# Side-chain replacements in a minibinder against a CoA-binding domain-containing protein

Target, a CoA-binding domain-containing protein: MNSKEFRKIALVGASKNPAKYGNIILKDLLSKGFEVLPVNPNYDEIEGLKCYRSVRELPKDVDVIVFVVPPKVGLQVAKEAVEAGFKKLWFQPGAESEEIRRFLEKAGVEYSFGRCIMVETSNKKIFLEV

Starting binder, 75 residues: SEEEEEMANLTEADIEILLRMVALDEEAERLHGGEMSDDERRFIRRHRRWLKRFLRRLRRWFRRNGIVSAARAAQ

The site combines helical residues of the target, including Y21, I24 and M118 to E120, with loops around its K20, V69 and G94. The binder meets this surface mainly through helices 2 and 3. All structures and binding outcomes here come from computation, not measurement.

Each round modifies the template, meaning the best design so far, and is compared with it. Target residues are identified as such, and all others belong to the binder.

## Helix 3 and the loop before helix 2

Round 1 tests R48Q/F54S in helix 3, where R48 only grazes target Y21 and F54 rests against target V119. With both replacements in place, predicted binding falls sharply. The variant has no reliable pose. Loss of the nonpolar contact between phenylalanine and valine is a plausible cause, although R48Q may contribute.

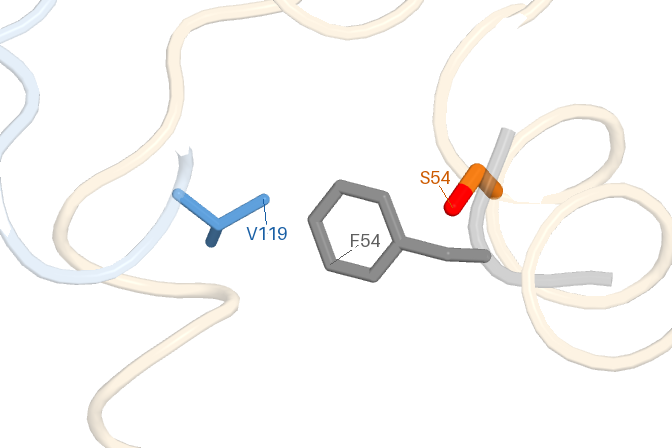
F54S beside target V119, with the variant laid onto the template's pose and the old side chain in gray, the new one in orange and the target in blue. Throughout, dashed lines are the polar contacts of just the one model drawn; the text follows the consensus of the predictions, so the two can differ.

Round 2 introduces T11F at a loop position with no steady target contact. The replacement makes predicted binding much weaker, and the binder cannot be placed with confidence. Contacts do not explain this result, but a large aromatic residue may disturb a loop conformation that suits threonine.

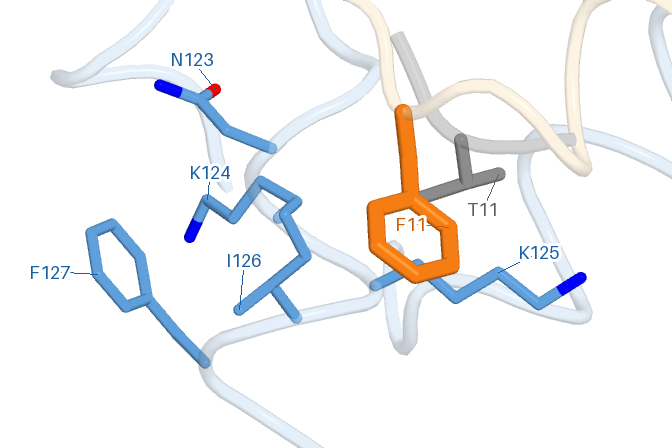
T11F with target residues N123 to F127.

## Around target Y21 and K72, and the periphery

Round 3 makes D25E in helix 2, where D25 lies against target Y21 and hydrogen-bonds to it. Computed affinity is retained, and the template is unchanged. Glutamate preserves both interactions, suggesting that one more methylene can be accommodated. A salt bridge also appears between E2 and target R115, without evident net benefit.

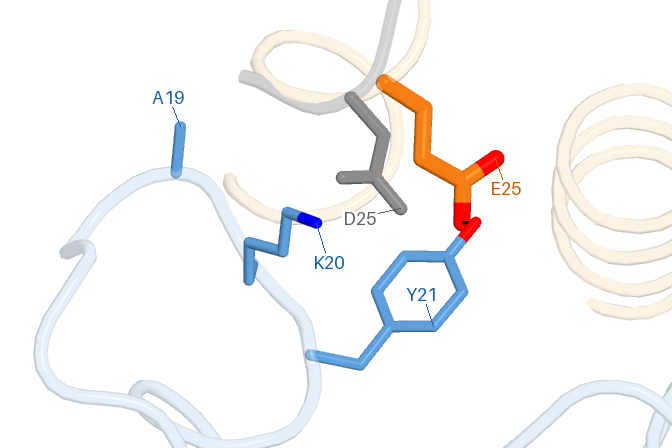
D25E with target A19, K20 and Y21.

Round 4 combines E12K/F43I. E12 has no lasting contact, whereas F43 sits among target Y21, V68, V69, P70, G94 and A95. When the binder is modified in this way, its predicted affinity falls steeply. No dependable pose emerges. The shorter, branched isoleucine probably cannot fill the space of the phenyl ring, but the charge reversal at position 12 is not tested separately.

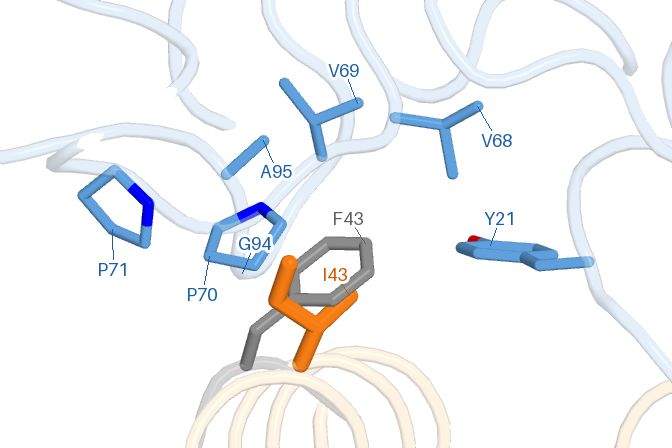
F43I with target Y21, V68 to P71, G94 and A95.

Round 5 tests L18Y/D39E. L18 touches target V119, and D39 lies against target K72 and forms a salt bridge with it. Compared with the template, the variant is predicted to bind far worse. Its placement is uncertain. Tyrosine may crowd a nonpolar contact, or the longer acid may fit poorly beside the lysine, and the pair cannot distinguish these possibilities.

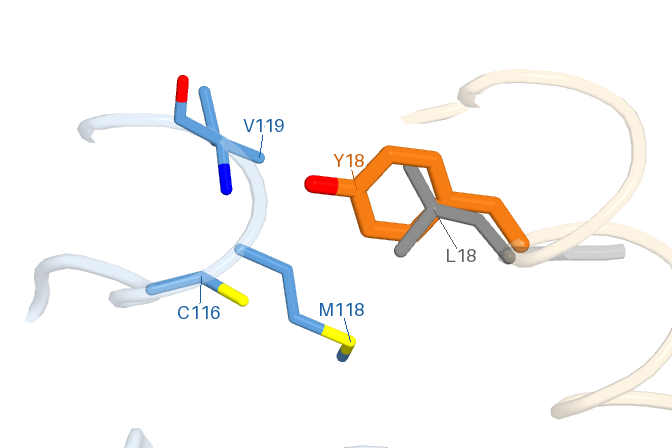
L18Y with target C116, M118 and V119.

Round 6 changes only the partner of target K72, through D39F. With this replacement in place, modelled binding drops sharply, and no trustworthy pose is found. Phenylalanine cannot form a salt bridge, so lost charge pairing and added bulk are both likely costs.

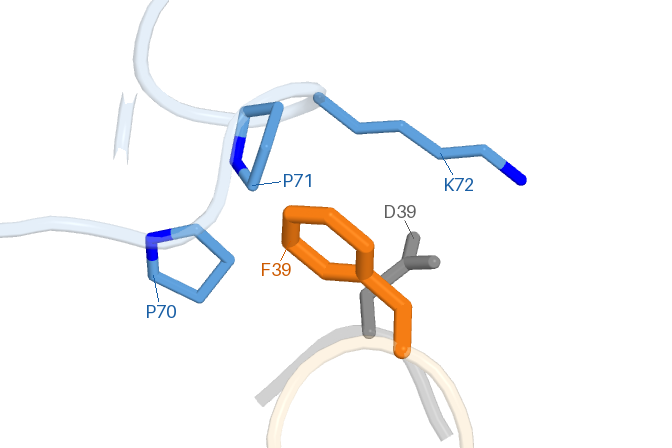
D39F near target P70, P71 and K72, with the variant laid onto the template's pose.

Round 7 adds two acids, N65E/S69E, in helix 3 and the following loop, where neither original residue steadily touches the target. The pair makes predicted binding essentially no different and is not kept. Neither glutamate finds a steady partner, which probably explains the tolerance. Elsewhere, D14 gains a hydrogen bond to target S122, while E40 loses its salt bridge with target K20.

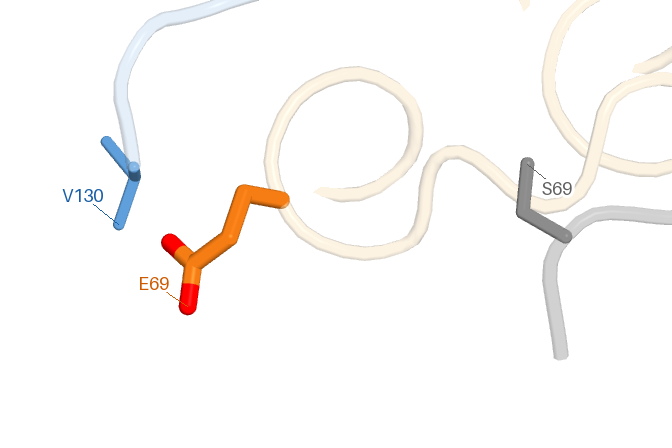
S69E and target V130, with the old binder laid onto the new pose.

## Helix 2 and its preceding loop

Round 8 tests D25F, exchanging the acid that hydrogen-bonds to target Y21 for an aromatic ring. Predicted affinity is greatly diminished relative to the template. The complex is too uncertain for contacts to be assigned. Since the flexible glutamate is tolerated here, a rigid, bulky ring may simply lack room beside the tyrosine.

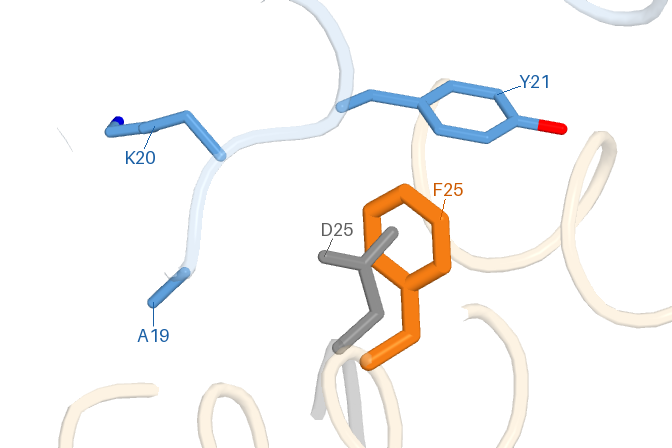
D25F with target A19, K20 and Y21.

Round 9 makes L24Y at a leucine that contacts target A19 and I24. Through this change, computed affinity falls. The tyrosine still touches target A19 but no longer meets target I24, suggesting that a branched aliphatic side chain fits this nonpolar patch better than a flat ring with a polar tip.

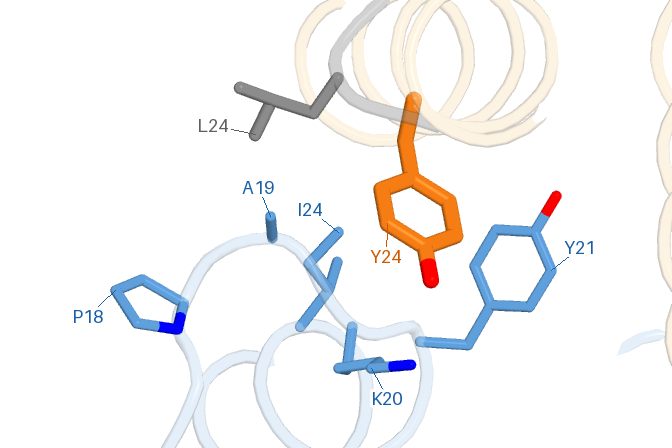
L24Y with target P18 to Y21 and I24.

Round 10 pairs L10F/L18G. L10 lies against target V119 and S122, and L18 shares the contact with target V119. The variant's predicted binding is judged about equivalent, so the template stays. The pose shifts: F10 keeps the leucine's partners and adds target I126 and F127, while G18 makes no steady contact. N9 gains packing and a hydrogen bond with target S122, but M21 no longer packs against target Y21, nor D39 against target K72. D14 also leaves the vicinity of the like-charged target D28. Gains around the loop may offset the loss of L18, although neither replacement is tested alone.

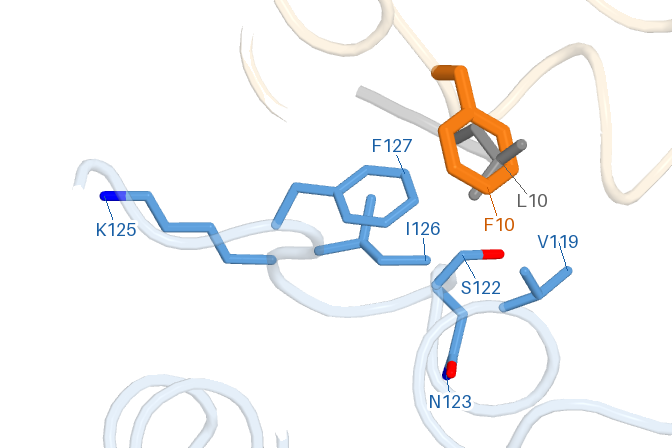
L10F with target V119, S122, N123 and K125 to F127.

## The pocket between target V69 and G94

Round 11 enlarges the ring enclosed by target Y21, V68 to P70, G94 and A95, through F43W. With tryptophan in place, predicted binding falls. W43 retains these neighbours except target A95, and L24 loses contact with target A19. The indole seems to fit less well, perhaps displacing the binder a little.

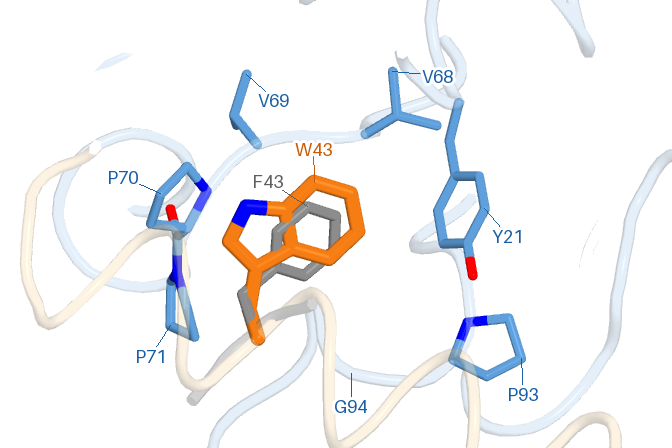
F43W with target Y21, V68 to P71, P93 and G94.

Round 12 replaces the same enclosed phenylalanine through F43R. This makes modelled binding much weaker and leaves no credible pose. Burying a charge among largely nonpolar groups is probably costly. Of the residues tried here, phenylalanine appears to offer the best combination of size, shape and hydrophobicity.

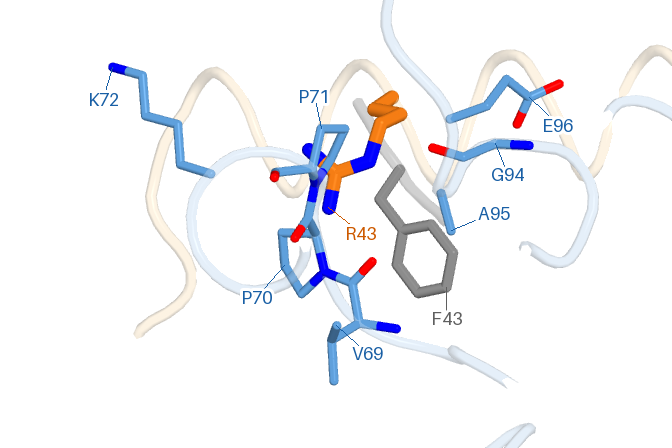
F43R near target V69 to K72 and G94 to E96, with the variant laid onto the template's pose.

## Along helix 2, from target S122 to K20

Round 13 neutralizes an acid through D14N. D14 touches target S122 and lies near the like charge of target D28. Predicted affinity is diminished relative to the template, and the pose becomes unreliable. The contacts do not explain this, since removing a repulsion would ordinarily help. The aspartate may instead support the binder's own structure near the start of helix 2.

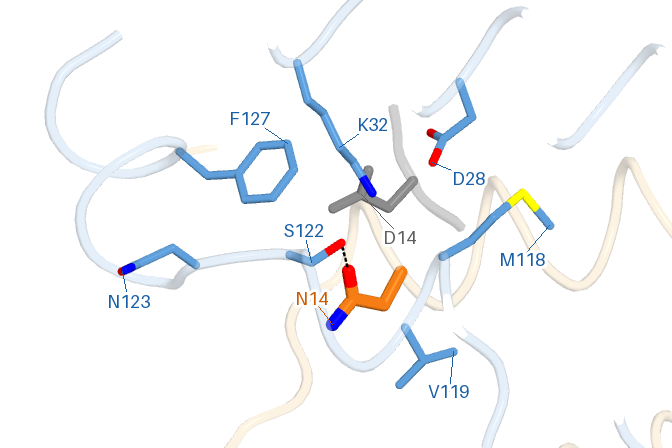
D14N with nearby target residues, including D28, K32, V119 and S122.

Round 14 tests D25S, shortening and neutralizing the side chain that hydrogen-bonds to target Y21. Through this replacement, predicted affinity rises greatly, and the variant becomes the template. S25 still touches target Y21 without the hydrogen bond, and I44 now packs against the same ring, while N9 loses contact with target N123. A small neutral residue probably lets the tyrosine settle between helices 2 and 3 and avoids the cost of stripping water from a carboxylate. This reading also fits the unchanged result with glutamate and the large loss with phenylalanine.

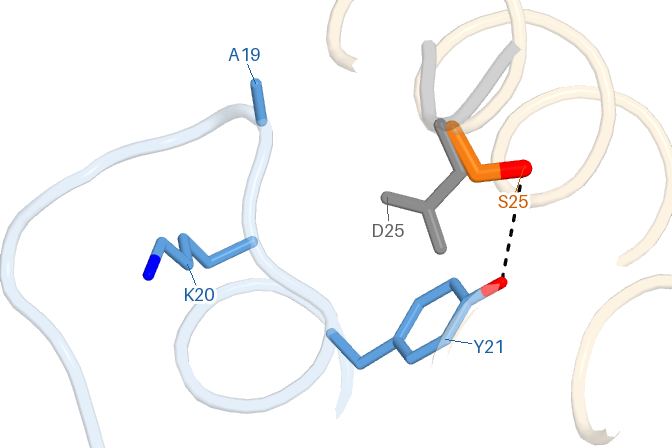
D25S with target A19, K20 and Y21.

Round 15 adds A28D to the D25S template, at an alanine that only brushes target A19. The variant's computed binding is judged better, and the replacement is carried forward. Binder D28 rests against target A19 and forms a salt bridge with target K20, so charge complementarity is the likely source of the gain. Elsewhere, L18 gains contact with target M118, and D39 loses its packing against target K72.

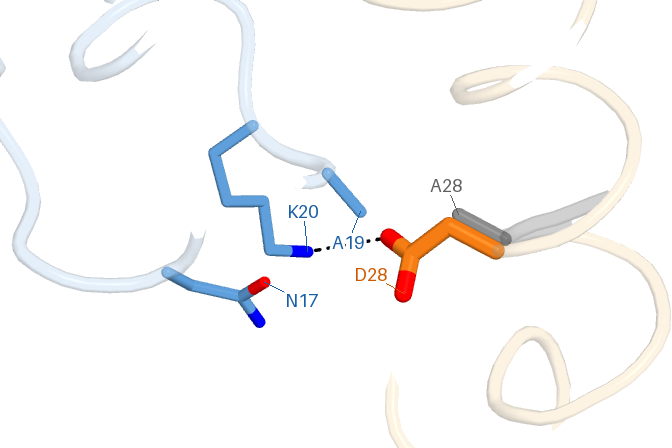
A28D with target N17, A19 and K20.

## The outer helices

Round 16 applies E6L/R72L to the D25S/A28D template. E6, in helix 1, sits near the like charge of target E120, while R72, in helix 4, has no steady contact. With both leucines in place, predicted binding rises, and the pair is kept. L6 packs against target V119 and E120, L18 picks up contact with target V119, and L72 remains without a steady partner. Trading repulsion for nonpolar packing at position 6 is a plausible explanation, but the two replacements are not separated.

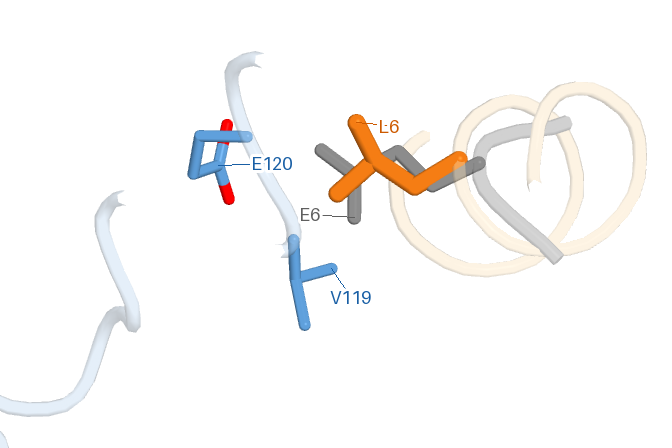
E6L with target V119 and E120.

## The whole interface

The best design overall carries E6L/D25S/A28D/R72L. It is predicted to bind far better than the starting binder, and its interface is modelled with confidence.

Final binder: SEEEELMANLTEADIEILLRMVALSEEDERLHGGEMSDDERRFIRRHRRWLKRFLRRLRRWFRRNGIVSAALAAQ

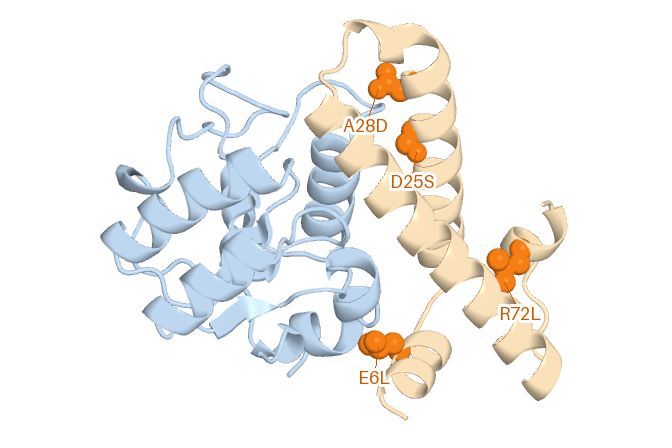
The final complex, with the target in pale blue, the binder in pale orange and the side chains that differ from the start as orange spheres.

The predictions favor a binder that closely surrounds target Y21. In the final model, M21, S25, F43, I44 and H47 pack against this tyrosine, and the backbones of I44 and R48 hydrogen-bond to it. The clearest preferences are for phenylalanine at position 43 and a small neutral residue, serine, at position 25. R46 and W50 hydrogen-bond to the backbones of target G94 and G114, respectively, and H47 to target Q92, although these three binder positions are never varied.

Around target M118 and V119, the models favor nonpolar side chains, supplied by L6, L18, M21 and F54, with the caveat that the tests at positions 6, 18 and 54 all involve paired replacements. Acids suit the positions facing lysines: binder D28 and E40 pair with target K20, and D39 with target K72.

The predictions argue against aromatic replacements at positions 11, 24, 25 and 39, and against a larger ring or a positive charge at position 43. They also favor aspartate over asparagine at position 14, so a nearby like charge is not sufficient reason to remove an acid.